Engineer: The target is a mycothiol-dependent enzyme of the maleylpyruvate isomerase family, from Actinotalea caeni. Its site combines helices with several loops, and the binder is an 81-residue minibinder.

The target sequence is: MTDWVRVYADGVAAVAALVTTLTDDELTTAVPATPAWTVHDVVAHLAGTAVDATTDQMDGAPGAAWTQRQVEERRDAEVAELVAELRGTLPSMTPVIEASQPPRLVWNLVVHLTDLTEALGRPAPAPELWQPVLAALRDLVPEPLRGADDYELFRVLFSRRSRAQVAALAGGAQVGDVGVFGGRDDDQPRADAG

The starting design is: SVEELNEELREIVEEGAERGEDREEVLARLREQIAEFFDAMSEAERNKAIEEARFLIVKSQSPEIREAFHEYMKEHDDPPF

The predicted pose of the binder on its target:
């Protein structure tokens, strides 16, 4: 059984380590996986989701209005404040994560952390963060994709690869739109091997 | 329930194959069934049901079901992540 509470806490630490080193230019960079959001907006969404989940502000979750409010409320916050806010929820997140089946808050954190590393050309997060997420969803992987690299499968499943990129991974086979958020035509950057 | 919807959608695909229906005929029936299920809900109920469905319906591994479902989501306040 995956320790999702530990995955979340380690993911928060990884977000903090990444974003506290960024310049203002990097913080204002648009994130290709979520092109309406900058790096700062993604961090604001992560902090806002954690606060909302631990204070029962989940009306309309996970809809666009709910996420937009999280971002708008934090638009003027320093990234250090966002990190402090996110970390501050950790004591209260254990019962929230344990009550979640599946643990979507943990998946949200890991997927968005990975969105950030790809946007910034940084190494992928530690495999211990994203491998359990892939394992939970491996049944979604259609046969032509089963031989592809596991990190790429993790990104495909969360709609973080274009149709052209998916087709290339499938050896040209047409597998339809596999990702849980549908298909996309904009090619996505990949994490550096490091 | 989302599980019942998933079974109904699979039956539509199977019946279409048995009848020799083309892809667009199958998609039209899937779109109708999906809309009937979700349009009956309040916005809050629909958002929760869509999130539950996102991981269950996609497991069907039918490209037609995934396409019809994702089309519905795009039209009904699906966030861009």
């Amino acid at each position: 059984m995956t320790d999702w509470v530990r995955v979340y806490a380690d993911g928060v630490a990884a977000v903090a380590a990444l974003v506290t080193t960024l310049t203002d230019d990097e913080l204002t960079t648009a994130v290709p996986a979520t092109p309406a959001w900058t790096v700062h907006d993604v961090v604001a969404h992560l902090a806002g989701t954690a606060v909302d989940a631990t204070t029962d502000q989940m009306d309309g979750a996970p809809g666009a209005a709910w996420t937009q409010r999280q971002v708008e409320e934090r638009r003027d916050a320093e990234v250090a404040e966002l990190v402090a806010e996110l970390r501050g929820t950790l004591p209260s997140m254990t019962p929230v994560i344990e009550a979640s089946q599946p643990p979507r808050l943990v998946w949200n954190l890991v997927v968005h952390l990975t969105d950030l590393t790809e946007a910034l050309g940084r190494p992928a997060p530690a495999p211990e963060l994203w491998q359990p997420v892939l394992a939970a969803l491996r049944d979604l992987v259609p046969e032509p994709l089963r031989g592809a690299d596991d990190y790429e499968l993790f990104r495909v499943l969360f709609s973080r690869r274009s149709r052209a990129q998916v087709a290339a991974l499938a050896g040209g086979a047409q597998v339809g739109d596999v990702g849980v958020f549908g298909g996309r035509d904009d090619d996505q950057p990949r994490a550096d091997a490091g | 329930s989302v599980e019942e919807l998933n079974e109904e959608l699979r039956e539509i695909v199977e019946e279409g194959a048995e009848r020799g229906e083309d892809r667009e005929e199958v998609l039209a029936r899937l779109r109708e069934q999906i809309a009937e299920f979700f349009d009956a809900m309040s916005e809050a109920e629909r958002n929760k049901a869509i999130e539950e469905a996102r991981f269950l319906i996609v497991k069907s591994q039918s490209p037609e079901i995934r396409e019809a479902f994702h089309e519905y989501m795009k039209e009904h306040d699906d966030p861009p992540f």

Analyst: Every structure and every change in binding here is computed, with no measurement to confirm it. Substitutions are always in the binder, and each mutant is built on and compared with the best design so far.

Engineer: Take E52D's position in helix 3, where the glutamate grazes target R104. H70 in helix 4 rests on target G182, and the terminal F81 meets target H112 and R160. Does binding get worse or better with E52→D/H70→I/F81→M?

Analyst: Worse, the predictions say. D52 gains a salt bridge to target R104, I70 still meets target G182, and M81 trades target H112 for F181. Binder R66 loses its hydrogen bond to target V175, which may contribute, but no single substitution can be blamed.

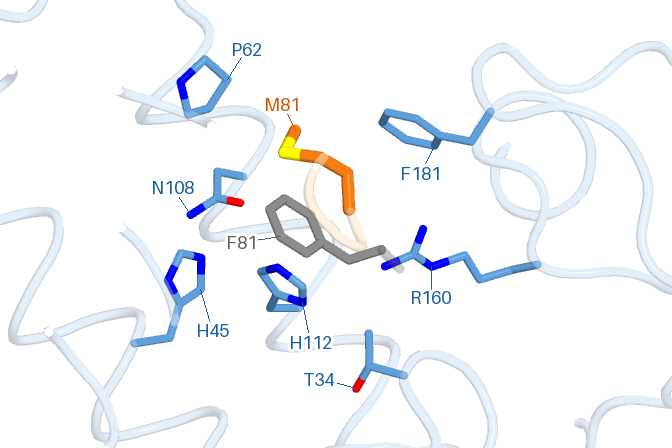
F81→M is shown with the old side chain gray, the new one orange, and target residues including H112, R160 and F181 blue. These views use one predicted model apiece and draw its polar contacts as dashes; the text goes by what most predictions agree on, which may be fewer bonds.

Engineer: F55 in helix 3 nestles among target R104, W107, L137 and V180. Is F55→P predicted to be the better binder?

Analyst: No, predicted far worse, with no reliable bound arrangement. Proline removes the aromatic ring from a largely hydrophobic patch and probably distorts the helix too.

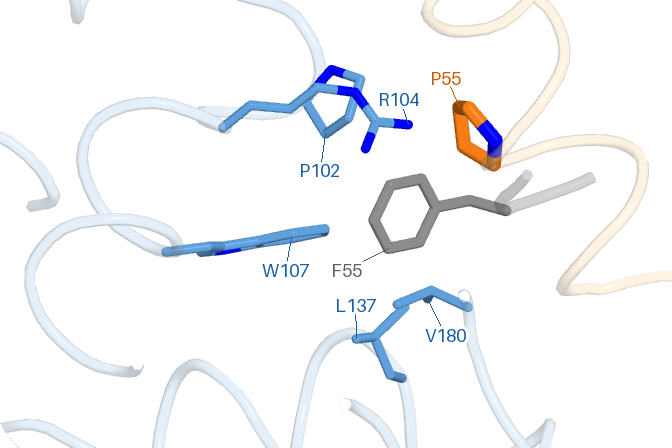
F55→P is shown with target R104, W107, L137 and V180.

Engineer: E51 in helix 3 touches target P62 and forms a salt bridge with target R104, while H70 meets target G182. Would E51→S/H70→L tighten or loosen the grip?

Analyst: Loosen it, as modelled. S51 keeps target P62 but loses R104, and L70 only skims the target loop around G182. Binder R66 again lets go of target V175. New contacts elsewhere apparently fail to cover these losses.

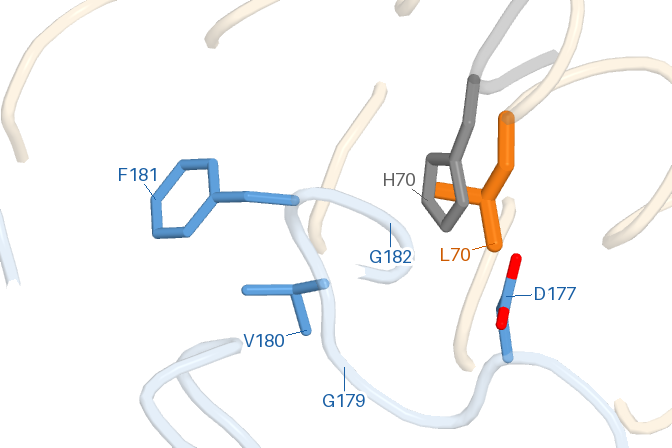
H70→L is shown beside target D177, V180, F181 and G182.

Engineer: A53 in helix 3 has no lasting contact, F55 fills the patch at target W107, and P79 in the tail brushes target P62 and A64. Judge A53→G/F55→P/P79→E: does binding drop?

Analyst: Yes, predicted binding drops steeply, and the binder finds no dependable placement. F55→P does that alone, so the other substitutions cannot be judged.

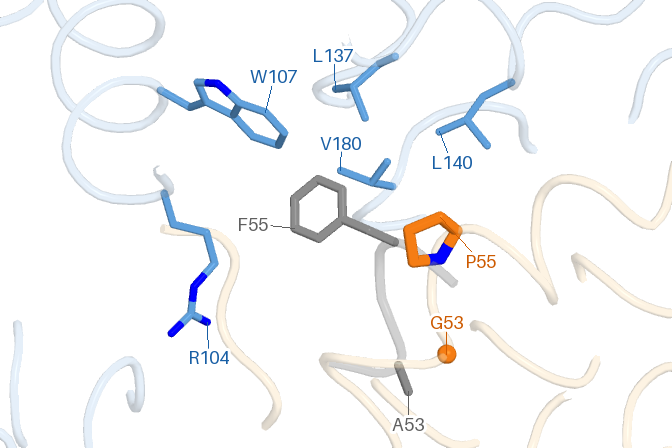
F55→P and A53→G are shown with target W107, L137 and L140.

Engineer: F55→S/P80→E/F81→E replaces that same ring, a tail proline grazing target A33 and T34, and the ring against target H112. Is binding worse or better?

Analyst: Much worse, by prediction, with no convincing complex. Exchanging both aromatic rings for polar groups plausibly strips away hydrophobic contact, though the effects are not separated.

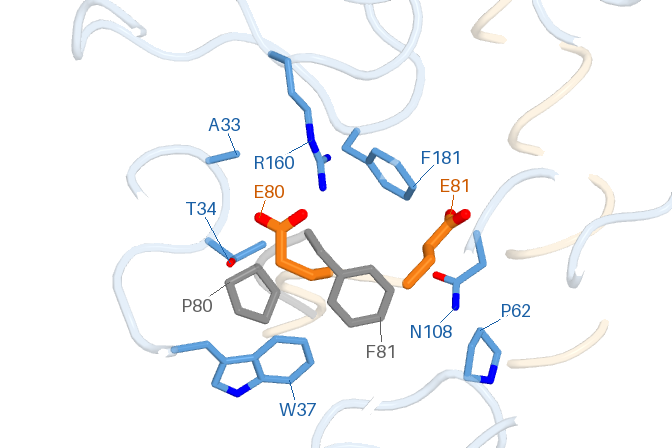
F81→E and P80→E are laid onto the earlier design's pose, near target T34, W37 and R160.

Engineer: F81 leans on target H112 and hydrogen-bonds through its backbone to target R160. Is F81→L alone predicted to bind better?

Analyst: No, predicted comparable, so the starting design stays. L81 keeps the backbone bond and settles against target P62 and F181. Another hydrophobic side chain can apparently serve here.

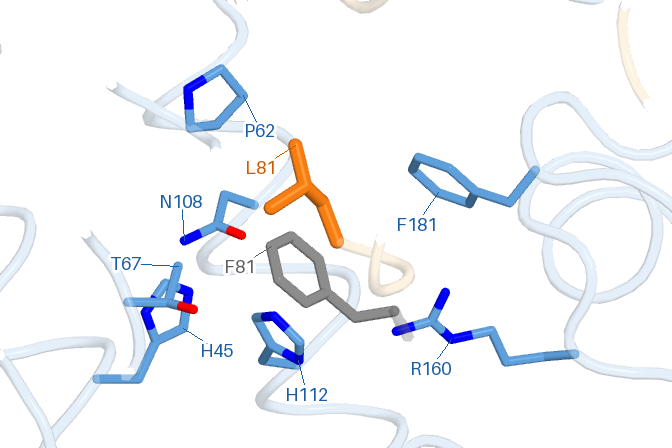
F81→L is shown with target P62, H112, R160 and F181.

Engineer: R54 in helix 3 lies along target V180 and F181 and hydrogen-bonds to the V180 backbone. K74 in helix 4 has no regular partner. Would R54→Y/K74→L tighten or loosen the grip?

Analyst: Loosen it greatly, in the predictions, leaving no trustworthy pose. Tyrosine probably cannot reproduce arginine's flexible reach to that backbone, although K74→L may contribute.

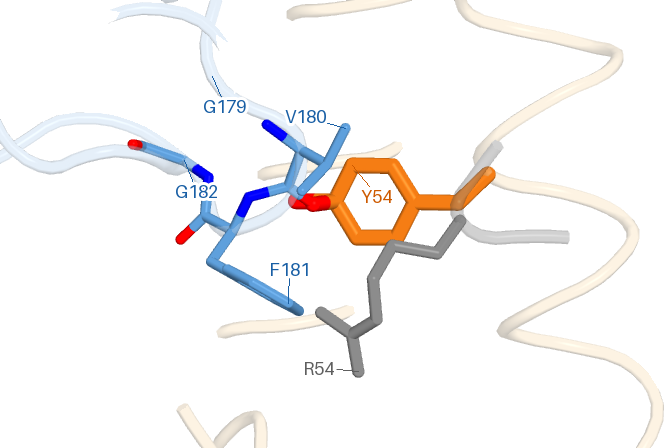
R54→Y is shown beside target G179, V180, F181 and G182.

Engineer: E51 pairs with target R104, which F55 also touches along with target W107 and L137. Judge E51→R/F55→L: does binding drop?

Analyst: Yes, computed binding drops sharply, and no clear binding mode emerges. Arginine may repel target R104, and leucine may underfill the space the ring occupies. Either could be responsible.

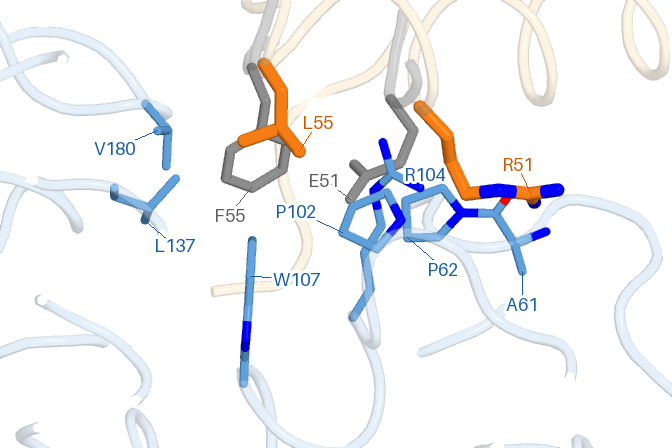
F55→L and E51→R are shown with target P62, R104, W107 and L137.

Engineer: E51→D/R54→G/P63→A shortens the partner of target R104, removes the side chain bonded to target V180, and changes a helix 4 residue with no stable contact. Worse or better?

Analyst: Worse is the expectation. D51 preserves the salt bridge and A63 stays uninvolved, but G54 loses the hydrogen bond and hardly reaches target V180. That loss seems the likeliest cause, and glycine may also weaken the helix.

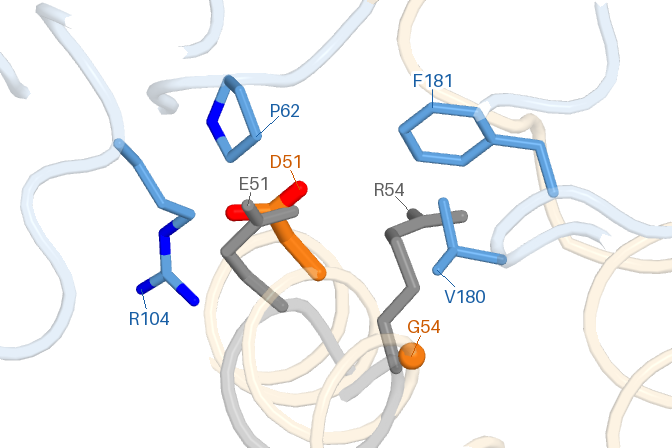
E51→D and R54→G are shown with target P62, R104, V180 and F181.

Engineer: H70 rests only on target G182. Is H70→F predicted to be the better binder?

Analyst: Yes, predicted better, and it becomes the best design so far. F70 spreads across target V180, F181 and G182, suggesting that a broad nonpolar ring suits this loop. In the tail, D77 gains a hydrogen bond to the backbone of target A64, and F81 reaches target P62.

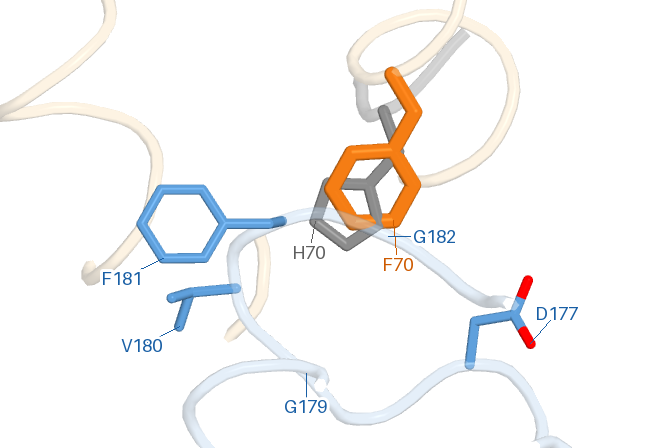
H70→F is shown beside target V180, F181 and G182.

Engineer: Besides making that bond, D77 lies against target G63 and A64. Would D77→R tighten or loosen the grip?

Analyst: Loosen it, as computed. R77 loses the bond and merely brushes target A64. A short carboxylate can accept a hydrogen bond from a backbone amide and arginine's side chain cannot, which probably explains the difference.

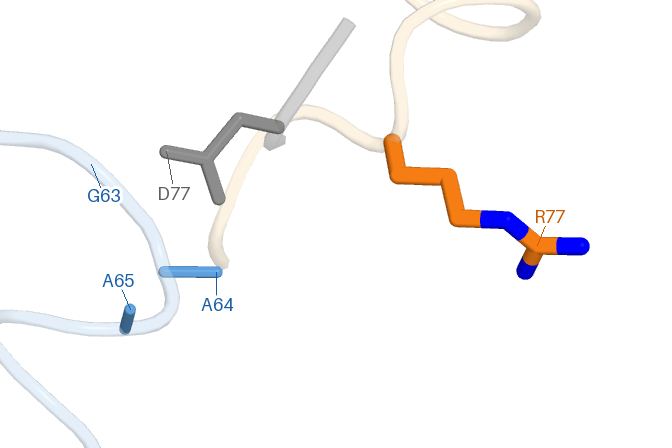
D77→R is shown with target G63, A64 and A65.

Engineer: F70 covers target V180 through G182. Judge F70→R: does binding drop?

Analyst: Yes, a large drop is predicted, with no reliable placement. A flexible, charged side chain seems a poor replacement for a ring on this nonpolar surface.

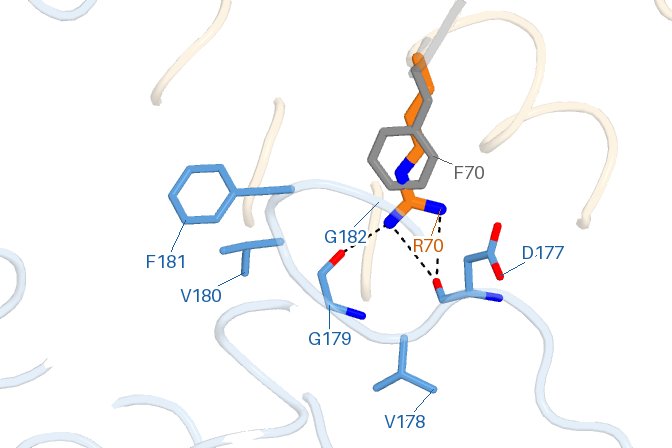
F70→R is shown along the target loop from D177 to G182.

Engineer: N47 in helix 3 bonds to the backbone of target G60, E51 meets target P62 and R104, and F81 now sits among target H45, P62, T67 and F181. Is N47→F/E51→W/F81→D worse or better?

Analyst: Far worse, as modelled, and the complex is unresolved. The bulky rings may crowd the target loop, or aspartate may be unwelcome in the terminal ring's niche. There are no dependable contacts to tell which.

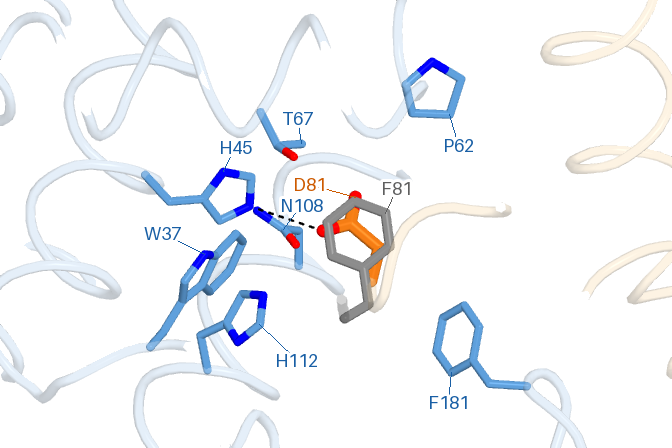
F81→D is shown among target H45, P62, T67 and F181.

Engineer: E51→D/F70→L/P80→L alters the residue at target R104, the ring over target V180 through G182, and the proline now on target W37. Is this mutant predicted to bind better?

Analyst: No, predicted worse. D51 makes a salt bridge with target R104 and L80 adds contacts with target T34 and H112, but L70 retains only target G182. Binder D77 also loses its hydrogen bond. Reduced coverage at position 70 is a plausible cause, consistent with the earlier leucine and isoleucine mutants.

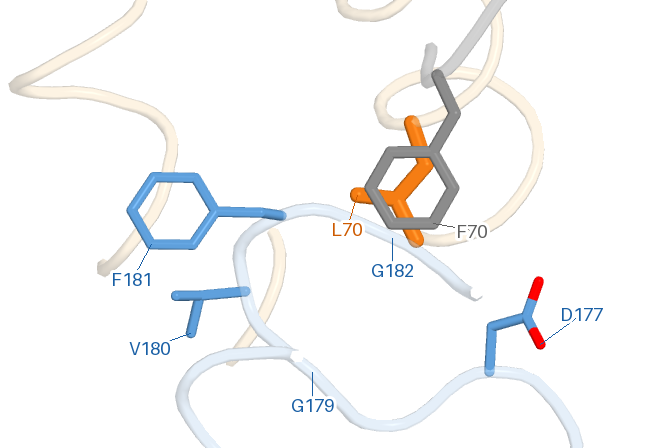
F70→L is shown beside target V180, F181 and G182.

Engineer: E51 touches target P62 and R104, and F81 occupies the niche by target P62 and F181. Would E51→M/F81→W tighten or loosen the grip?

Analyst: Tighten it, by prediction, so both are carried forward. M51 gives up target R104 and lies against target P62 and F181. W81 touches that same pair and keeps the backbone bond to target R160. They may form a shared hydrophobic cluster, though neither can take the credit alone.

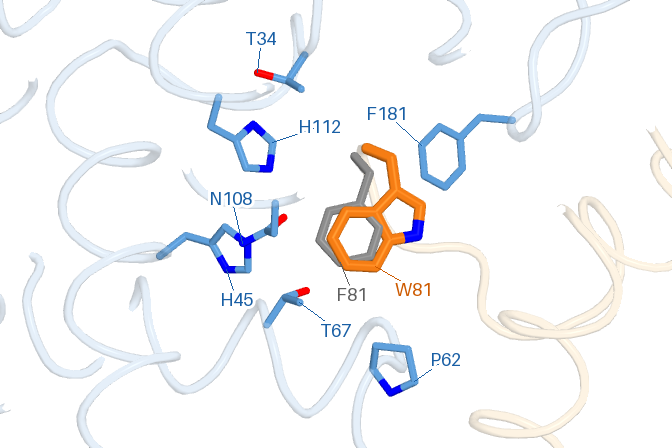
F81→W is shown among target H45, P62, T67 and F181.

Engineer: N47 bonds to target G60 and touches target G63. E8 in helix 1 and M73 in helix 4 have no persistent target contact. Judge E8→R/N47→V/M73→A: does binding drop?

Analyst: No, predicted binding climbs, making this the best design so far. V47 stays on target G63 without the hydrogen bond, while R8 and A73 remain off the interface. The contacts do not explain the gain.

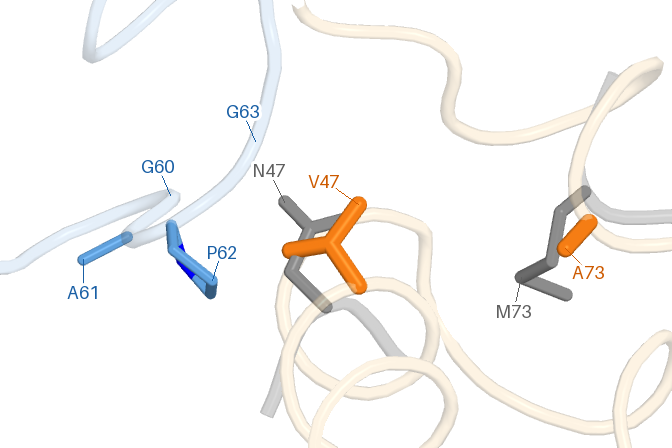
N47→V and M73→A are shown with target G60, A61, P62 and G63.

Engineer: M51 rests on target P62 and F181, and P80 on target W37. K59 in helix 3 forms a salt bridge with target D139 and lies along target L140. Is binding worse or better with M51→F/K59→V/P80→F?

Analyst: Much worse, the predictions indicate. F51 keeps methionine's partners and adds target R104, but V59 disengages, F80 leaves target W37 for F181, and binder P79 loses target A64. The missing salt bridge and a displaced tail could both matter.

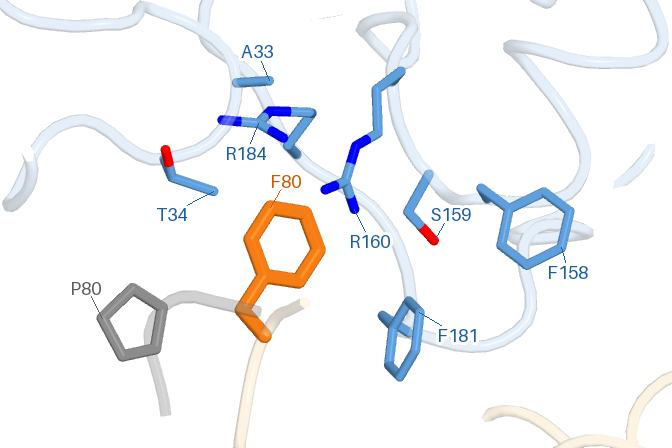
P80→F is shown with target T34, R160 and F181.

Engineer: E52 only grazes target R104. Is E52→D alone predicted to be the better binder?

Analyst: No, predicted comparable, so E52 stays. D52 forms a salt bridge with target R104, but the cost of shedding water may offset the attraction.

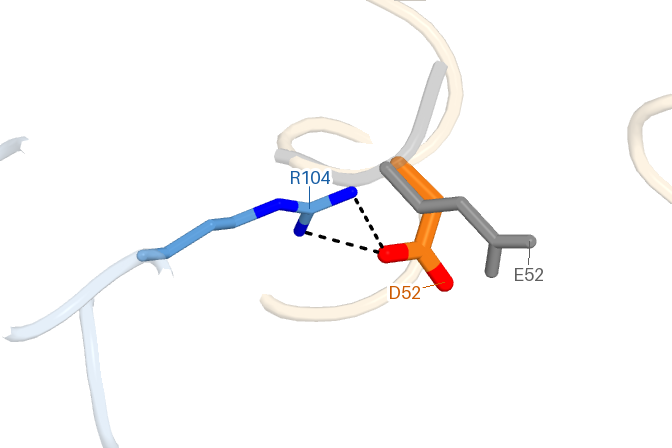
E52→D is shown beside target R104.

Engineer: Which design comes out best overall?

Analyst: The one carrying E8→R/N47→V/E51→M/H70→F/M73→A/F81→W. It is predicted to bind far better than the start, with a confidently modelled interface.

Its sequence is: SVEELNERLREIVEEGAERGEDREEVLARLREQIAEFFDAMSEAERVKAIMEARFLIVKSQSPEIREAFFEYAKEHDDPPW

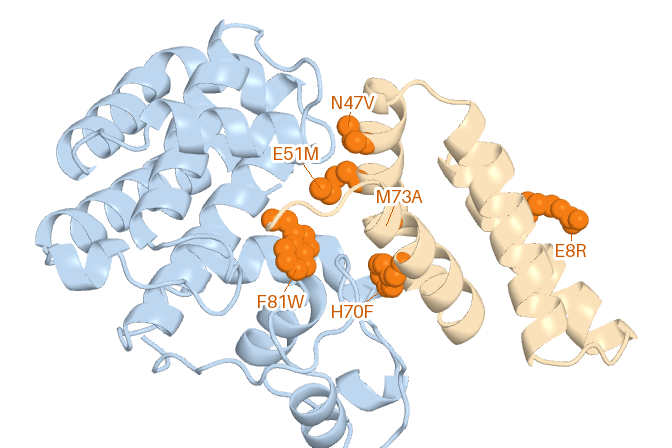
The whole final complex is shown with the target pale blue, the binder pale orange, and side chains that differ from the start as orange spheres.

Engineer: What does this target want from a binder?

Analyst: The predictions favor a hydrophobic center. Binder F55 sits against target R104, W107, L137, F158 and V180, with binder V58 nearby on target L140, V178 and V180. Phenylalanine at 70, covering target V180 through G182, is the only gain traced to a single substitution. Methionine at 51 and tryptophan at 81 are favored as a pair around target F181, and leucine is tolerated at 81.

Around that center, the favored design keeps long basic side chains: R54 bonds to the backbone of target V180, R66 to that of target V175 and D177, and K59 pairs with target D139. Aspartate is preferred to arginine at 77, while binder V47, P79 and P80 rest on target G63, A64 and W37, respectively.

The predictions argue most directly against proline at 55 and arginine at 70. Combined mutants also caution against replacing R54 or K59, shrinking the rings at 55 and 70, and placing an aromatic at 51 or an acid at 81. An extra salt bridge to target R104 brings no predicted gain by itself.